The target is a DUF1797 domain-containing protein from Neobacillus: MSLAYTQILFETMRYFNHTEIYSTFKEEDQTPILSVCFKNNQYEITYHKTQNIELYDKLESVLTIIHGL

The starting antibody Fv, numbered sequentially along each chain, with its residues marked VH or VL: VH: QVQLQESGPGLVKPSETLSLTCAVSGYPVEYLAILGWIRQPPGKGLEWIGSIYVFEHTYYNPSLKSRVTISVDTSKNQFSLKLSSVTAADTAVYYCAGINLAYDRGWNWGQGTLVTVSS VL: QSVLTQPPSVSAAPGQKVTISCSGSSSNIGSYYVSWYQQLPGTAPKLLIYDNNQRASGIPDRFSGSKSGTSATLGITGLQTGDEADYYCGTDDSSKTYVFGGGTKLEIK

The two are predicted to dock like this:
Amino acid sequence: MSLAYTQILFETMRYFNHTEIYSTFKEEDQTPILSVCFKNNQYEITYHKTQNIELYDKLESVLTIIHGL
Amino acid sequence: QVQLQESGPGLVKPSETLSLTCAVSGYPVEYLAILGWIRQPPGKGLEWIGSIYVFEHTYYNPSLKSRVTISVDTSKNQFSLKLSSVTAADTAVYYCAGINLAYDRGWNWGQGTLVTVSS
Amino acid sequence: QSVLTQPPSVSAAPGQKVTISCSGSSSNIGSYYVSWYQQLPGTAPKLLIYDNNQRASGIPDRFSGSKSGTSATLGITGLQTGDEADYYCGTDDSSKTYVFGGGTKLEIK
Repeated sequence: MSLAYTQILFETMRYFNHTEIYSTFKEEDQTPILSVCFKNNQYEITYHKTQNIELYDKLESVLTIIHGL
Repeated sequence: QVQLQESGPGLVKPSETLSLTCAVSGYPVEYLAILGWIRQPPGKGLEWIGSIYVFEHTYYNPSLKSRVTISVDTSKNQFSLKLSSVTAADTAVYYCAGINLAYDRGWNWGQGTLVTVSS
Repeated sequence: QSVLTQPPSVSAAPGQKVTISCSGSSSNIGSYYVSWYQQLPGTAPKLLIYDNNQRASGIPDRFSGSKSGTSATLGITGLQTGDEADYYCGTDDSSKTYVFGGGTKLEIK
């Protein structure tokens, strides 16, 4: 997934938050790693394996995490 | 600047499927946050048909939901509308539209195409 | 009927000003950004205002938008004969739909 598409996806989640868009990022073998959504005025990252939740205000923080996978 | 152009048959028979394509130019279709279809019966107001968000999340007008499909073909830089089982009430000007979050964040409209449903 | 309510028509003389109202609810205007569109006779709608009060590119500053509570307003000053058109408000709804007002015909007399 390209950086440009990922930026558009996260901007869409924030700007059109009524849609409740939810995206799951996966390994090459399709194993889920984490999911991202926007709620309560923050990006919420849920890690699949641990079910840990991280909250971020800024799109750039989420981009860094996604492109560090 | 994104430019959109509708194409498809201007005449459709009752009970058949209305099928339209929107050609997108000036920008890759995959970079539009929202792709949508809106229609306007002659002399009447605007009616939103449906939208697809980031190529994956599709929402339809509840009054049309059972008959509507919107899809995207990124290889052709196009998206499409299918409306099944049409009647005379589906006669309208059909607009494709898109929203680019990097620019003016409202609908950027195609020119519109009249579709008449008649035997 | 339209989810968003607009007056069917308004009229004014050249050089005057008008406002066009758009009434909704907490599920739409009260929660989401409002846009305004101008539709000249026989043409496609054109974006005038987005994000409640931001003018689209190329739109003169005599067009303005505002939102208060569950209502939005389009203002047009210095009216010209070329402003004769139908005007529509639109916004998202918490039902995951998009909704338009019924449209307002502006007549310049």

All structures and binding effects described here are computed, and none has been measured.

## Step 1: VH Ile34Pro

VH Ile34, in CDR-H1, packs against target Phe16. Binding-wise, the Ile34Pro variant is predicted to be improved, and it becomes the parent. Proline keeps the Phe16 contact, while VH Phe55 gains packing on target Tyr5 and VH Val54 loses its backbone hydrogen bond to that residue. A more compact side chain may let the neighboring loops settle differently.

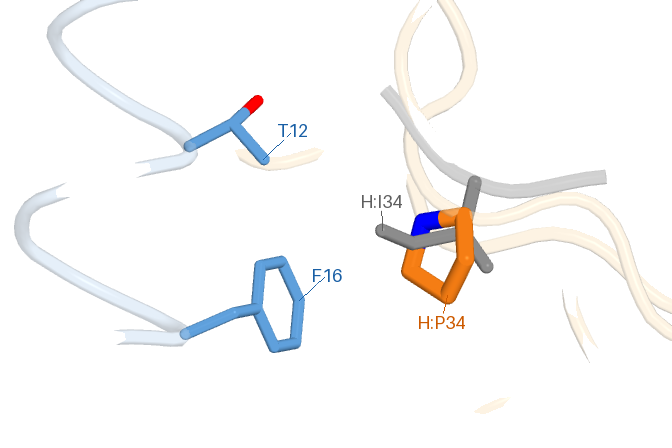
VH Ile34Pro beside target Thr12 and Phe16, with the old side chain gray, the new one orange and target residues blue. In every panel, a dashed line is a polar contact in that particular model; the discussion ignores those that don't recur across predictions.

## Step 2: VH His57Tyr

VH His57, in CDR-H2, rests on target Ile21. It seems that His57Tyr, placed in the parent, is inconsequential for predicted binding, and it is not kept. Tyrosine holds Ile21 and hydrogen-bonds to the backbone of target Tyr22. Losses elsewhere, including the bond from VL Asp92 to target His18, may offset this gain.

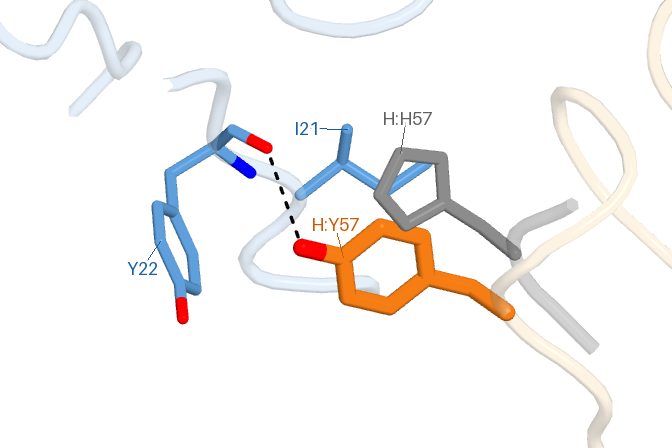
VH His57Tyr with target Ile21 and Tyr22.

## Step 3: VH Tyr53Trp

VH Tyr53, in CDR-H2, touches target Thr12, Phe16, Thr19 and Ile21. For predicted binding, Tyr53Trp is severely detrimental. The variant cannot be placed reliably on the target. The larger indole probably does not fit a site enclosed by so many side chains.

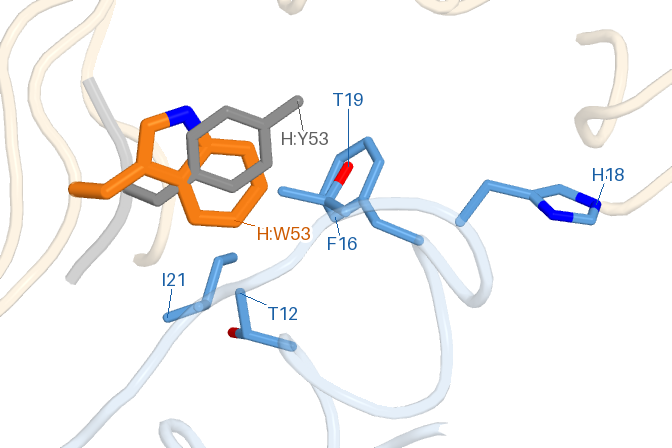
VH Tyr53Trp among target Thr12, Phe16, His18, Thr19 and Ile21.

## Step 4: VH Tyr31Met + Glu56Phe + Tyr59Asn

VH Tyr31 packs on target Ile8, and VH Glu56 has no steady partner. VH Tyr59 lies against target Thr19 and hydrogen-bonds to its backbone. The triple variant is predicted to be greatly impaired. No dependable complex emerges. Removing two contacting aromatic rings is a plausible cause, but the mutations cannot be judged separately.

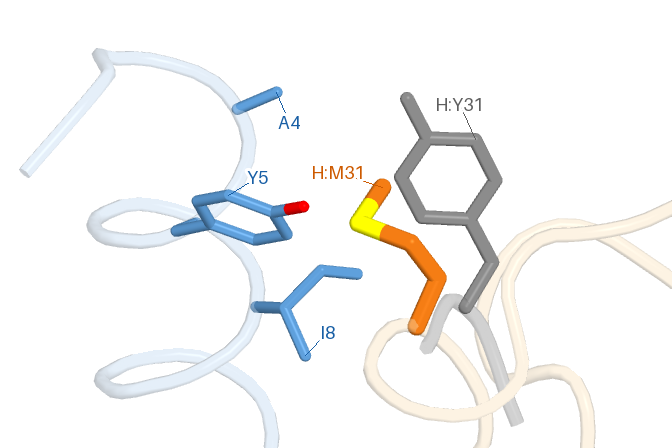
VH Tyr31Met with target Ala4, Tyr5 and Ile8.

## Step 5: VL Lys96Leu

VL Lys96, in CDR-L3, packs on target Thr19 and Glu20 and forms a salt bridge with the latter. In this parent, Lys96Leu seems unfavorable to predicted binding. The binding geometry becomes uncertain. Leucine cannot pair with a carboxylate, so the lost charge is a likely reason.

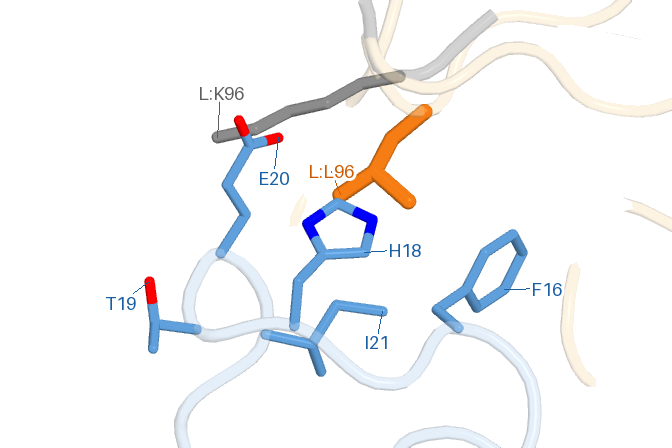
VL Lys96Leu near target Phe16, His18, Thr19, Glu20 and Ile21.

## Step 6: VH Arg105Tyr

VH Arg105, in CDR-H3, packs on target Tyr15 and shares a backbone hydrogen bond with it. For modelled binding, Arg105Tyr is neutral, and the parent stands. Tyrosine preserves both interactions and adds a hydrogen bond to target Glu11. However, VH Leu101 slips off Tyr15 and VL Asp92 loses its bond to target His18, which may cancel the benefit.

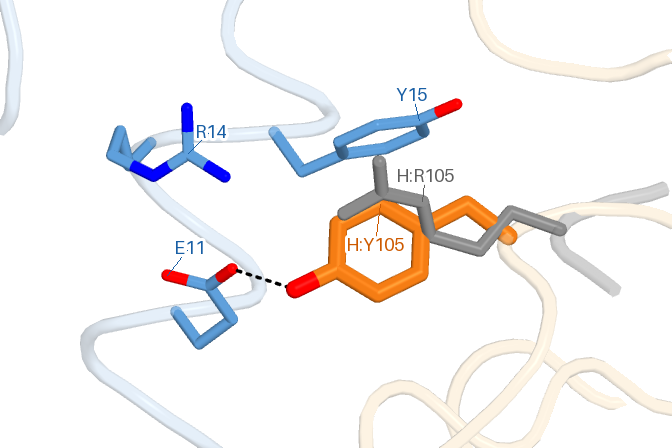
VH Arg105Tyr with target Glu11, Arg14 and Tyr15.

## Step 7: VH Leu101Trp

VH Leu101, in CDR-H3, sits against target Glu11, Tyr15 and Phe16. The Leu101Trp variant is expected to bind far less well. It has no trustworthy orientation on the target. Leucine appears to fill a snug space against the helix, with little room for a bulky ring.

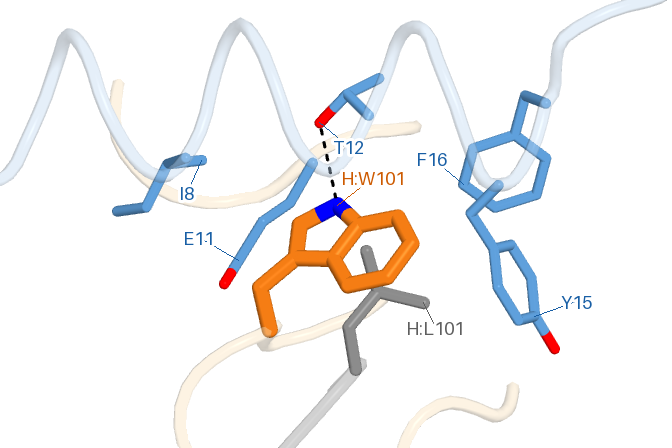
VH Leu101Trp among target Ile8, Glu11, Thr12, Tyr15 and Phe16.

## Step 8: VH Phe55Leu

VH Phe55, in CDR-H2, packs on target Tyr5. It seems that Phe55Leu is favorable to predicted binding, and it joins VH Pro34 in the parent. Leucine only grazes Tyr5, but the backbone hydrogen bond between VH Val54 and Tyr5 returns. The smaller side chain may let the loop approach the helix more closely.

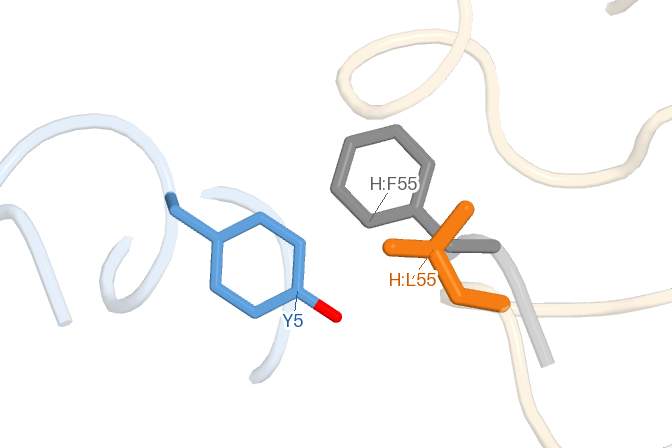
VH Phe55Leu beside target Tyr5.

## Step 9: VL Asp92Glu

VL Asp92, in CDR-L3, contacts target His18. For computed binding, Asp92Glu is neutral and is not adopted. Glutamate keeps His18 and also reaches target Phe16. The charge is conserved, and a polar side chain probably gains little by brushing a phenyl ring.

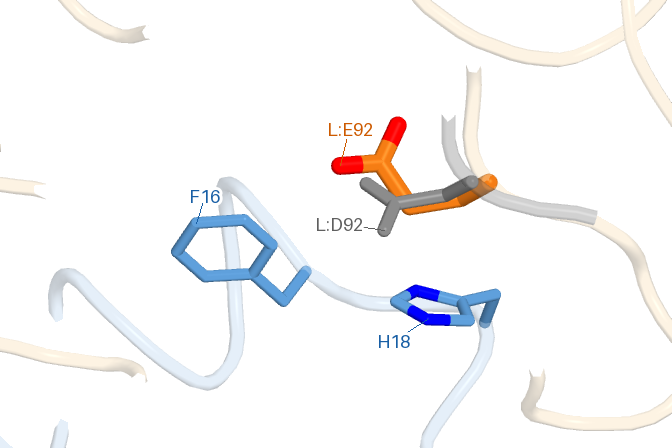
VL Asp92Glu with target Phe16 and His18.

## Step 10: VL Asp51Gln

VL Asp51, in CDR-L2, packs on target Tyr15 and hydrogen-bonds to it. Binding-wise, the Asp51Gln variant is predicted to be essentially unchanged, so the parent stays. Glutamine retains the packing without the hydrogen bond. That bond may be worth little, as is common where water competes for the same groups.

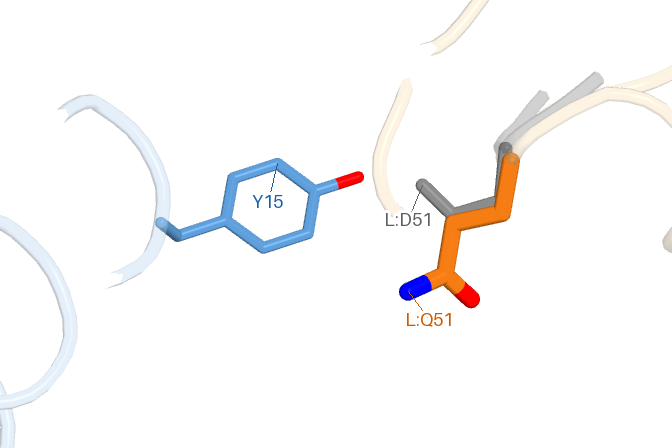
VL Asp51Gln beside target Tyr15.

## Step 11: VH Val54Ile + VH Tyr59Arg + VL Lys96Phe

VH Val54 packs on target Leu9 and Thr12 and has its backbone bond to Tyr5. VH Tyr59 holds target Thr19, and VL Lys96 pairs with target Glu20. Placed in the parent, this combination seems unfavorable to predicted binding.

VH Ile54 keeps the packing but loses the bond, whereas VH Arg59 keeps its bond to Thr19 but loses the packing. VL Phe96 touches target His18, Thr19 and Glu20 without a salt bridge. Contacts with target Glu11, Thr12 and Phe16 also thin out elsewhere. Any of these losses could contribute.

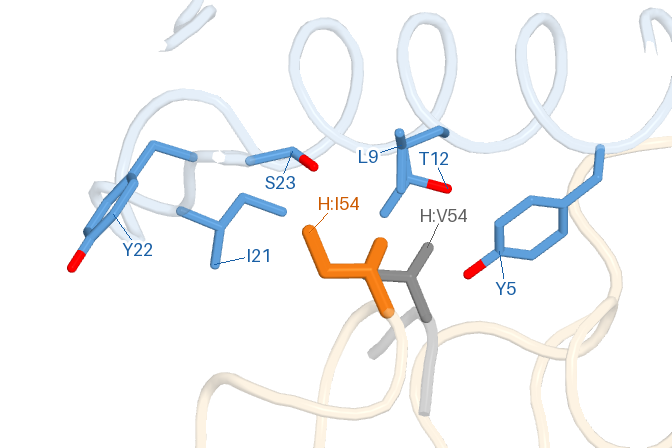
VH Val54Ile with target Tyr5, Leu9, Thr12, Ile21, Tyr22 and Ser23.

## Step 12: VH Tyr53Asn + VH Leu101Tyr + VL Thr97Asn

VH Tyr53 and VH Leu101 both pack on target Thr12 and Phe16, among other residues, while VL Thr97 scarcely reaches target His18. For predicted binding, the trio is strongly detrimental. No convincing arrangement of the complex remains. Shrinking one central side chain while enlarging another may spoil the fit around Phe16, although no single mutation can be blamed.

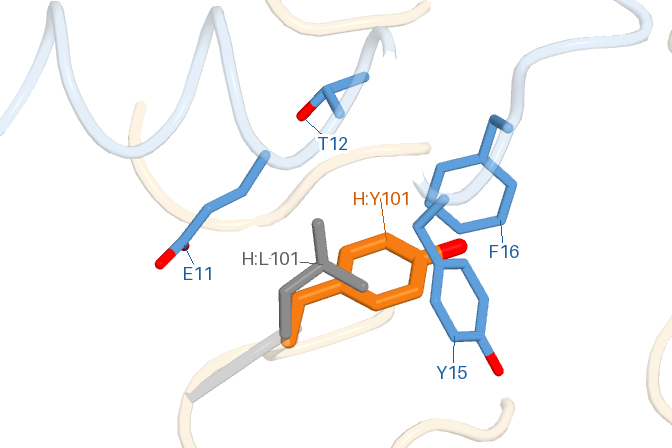
VH Leu101Tyr, overlaid on the parent's pose, with target Glu11, Thr12, Tyr15 and Phe16.

## Step 13: VL Tyr32Leu

VL Tyr32, in CDR-L1, leans on target His18. The Tyr32Leu variant is predicted to bind about as well as the parent, which is retained. Leucine still covers His18, suggesting that an aromatic ring is optional here. Elsewhere, VL Asp92 gains target Phe16 as VH Ile99 loses it, and VH Tyr53 leaves target Thr12.

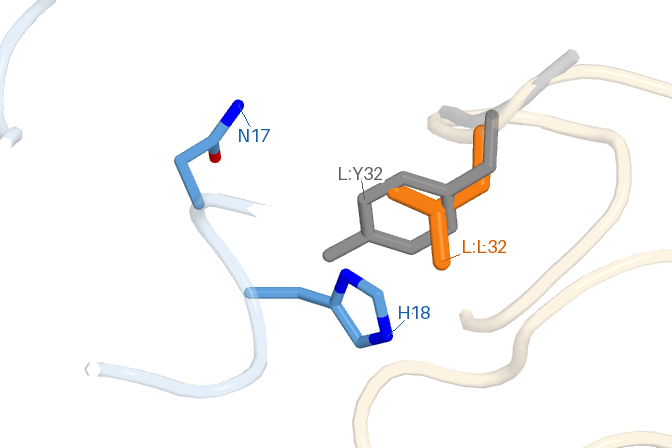
VL Tyr32Leu with target Asn17 and His18.

## Step 14: VH Tyr53Leu

VH Tyr53 spans target Thr12, Phe16, Thr19 and Ile21. It seems that Tyr53Leu is highly unfavorable to predicted binding. Leucine misses Thr19 but keeps the other partners. VH Ile99 again cedes Phe16 to VL Asp92, and VL Asp51 stops packing on target Tyr15. Since tryptophan also fares poorly, the site probably needs tyrosine's particular size and shape, beyond mere hydrophobicity.

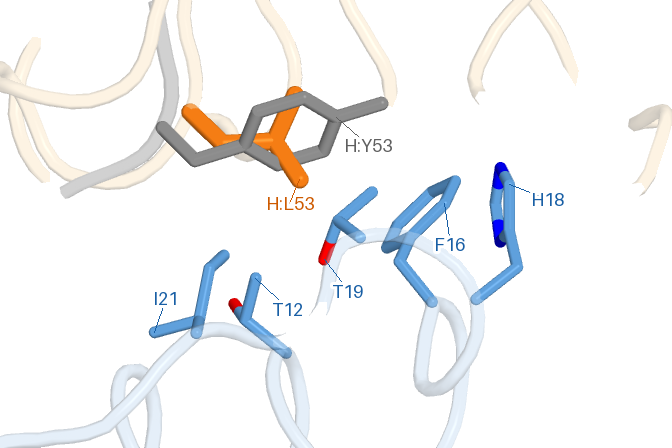
VH Tyr53Leu among target Thr12, Phe16, His18, Thr19 and Ile21.

## Step 15: VH Leu55Pro

VH Leu55 makes only glancing contact with target Tyr5. For expected binding, Leu55Pro is detrimental. Proline touches Tyr5 just as lightly, but the adjacent VH Val54 no longer packs on target Leu9 and Thr12. Proline's constrained backbone likely reshapes the loop, so this position seems to act through its neighbor, as in step 8.

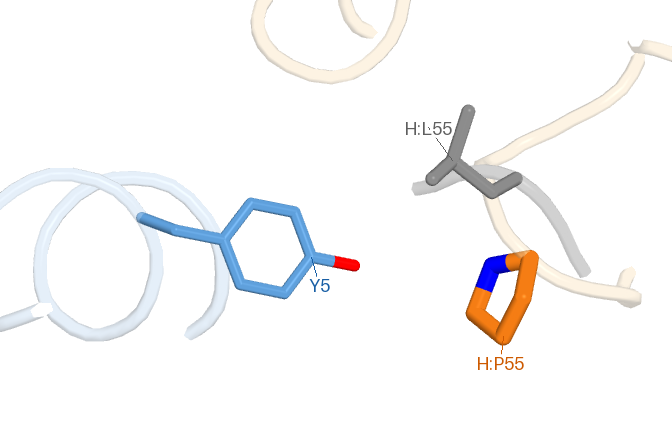
VH Leu55Pro beside target Tyr5.

## Step 16: VH Tyr59Ser

VH Tyr59, in CDR-H2, packs on target Thr19 and hydrogen-bonds to its backbone. Binding-wise, the Tyr59Ser variant is predicted to be impaired. Serine makes no lasting contact with the target. It has a hydroxyl too, but is presumably too short to deliver it to Thr19.

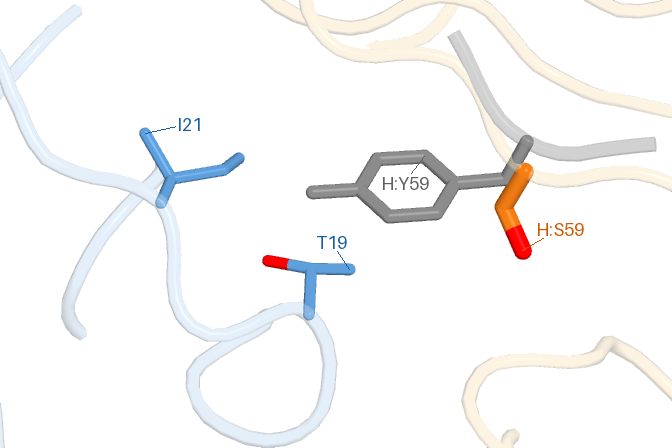
VH Tyr59Ser with target Thr19 and Ile21.

## Step 17: VH Pro34Ala + VH His57Tyr + VL Asp51Gln

VH Pro34 touches target Phe16. VH His57 packs on target Ile21 and, in this parent, bonds to the backbone of Tyr22. VL Asp51 packs on and bonds to target Tyr15. Together, the mutations seem highly favorable to predicted binding, and all are carried forward.

Each new residue keeps its predecessor's packing, but both hydrogen bonds disappear. VH Val54 gains target Tyr5 and Ile8, while VH Tyr53 releases target Ile21. Closer seating on the helix may explain the gain. His57Tyr and Asp51Gln were each neutral alone, but Pro34Ala is never tested singly, so its share cannot be separated from a joint effect.

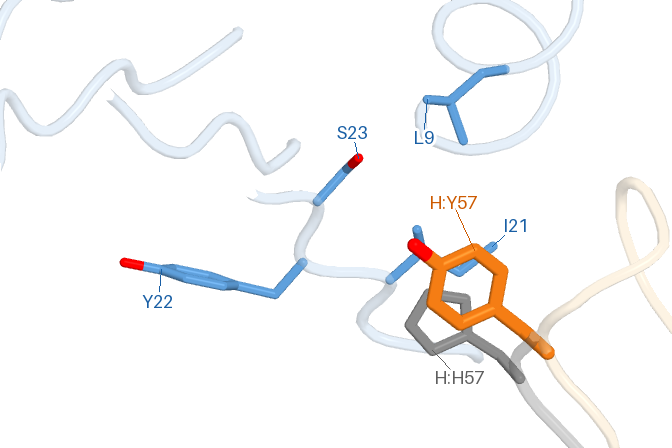
VH His57Tyr with target Leu9, Ile21, Tyr22 and Ser23.

## What the target asks of a binder

The best design comes from step 17 and is predicted to bind far better than the starting antibody, with a confidently modelled interface. It carries VH Ile34Ala + Phe55Leu + His57Tyr and VL Asp51Gln: VH: QVQLQESGPGLVKPSETLSLTCAVSGYPVEYLAALGWIRQPPGKGLEWIGSIYVLEYTYYNPSLKSRVTISVDTSKNQFSLKLSSVTAADTAVYYCAGINLAYDRGWNWGQGTLVTVSS VL: QSVLTQPPSVSAAPGQKVTISCSGSSSNIGSYYVSWYQQLPGTAPKLLIYQNNQRASGIPDRFSGSKSGTSATLGITGLQTGDEADYYCGTDDSSKTYVFGGGTKLEIK

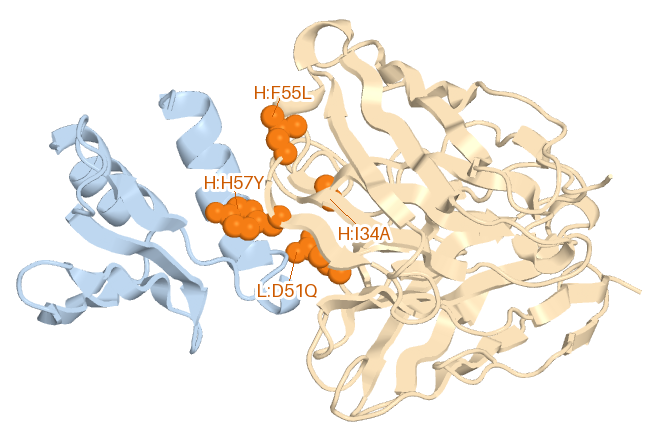
The final complex, with the target pale blue, the binder pale orange and side chains that differ from the start shown as orange spheres.

The predictions favor closely fitted packing around target Thr12, Tyr15 and Phe16. This calls for tyrosine at VH 53 and leucine at VH 101, with VH Ile99 and a compact residue at VH 34 completing the cover of Phe16. Along the helix, VH Val54 packs on target Tyr5, Ile8, Leu9 and Thr12, apparently helped by leucine at VH 55. On the other side, the models favor tyrosine at VH 59 to reach the backbone of target Thr19, and lysine at VL 96 to pair with target Glu20.

VH 57 and 105 and VL 32, 51 and 92 each tolerate the substitution tried, and an added hydrogen bond or contact alone brings no predicted gain there. The predictions disfavor tryptophan at VH 53 or 101, leucine at VH 53, proline at VH 55, a short side chain at VH 59, and loss of the positive charge at VL 96.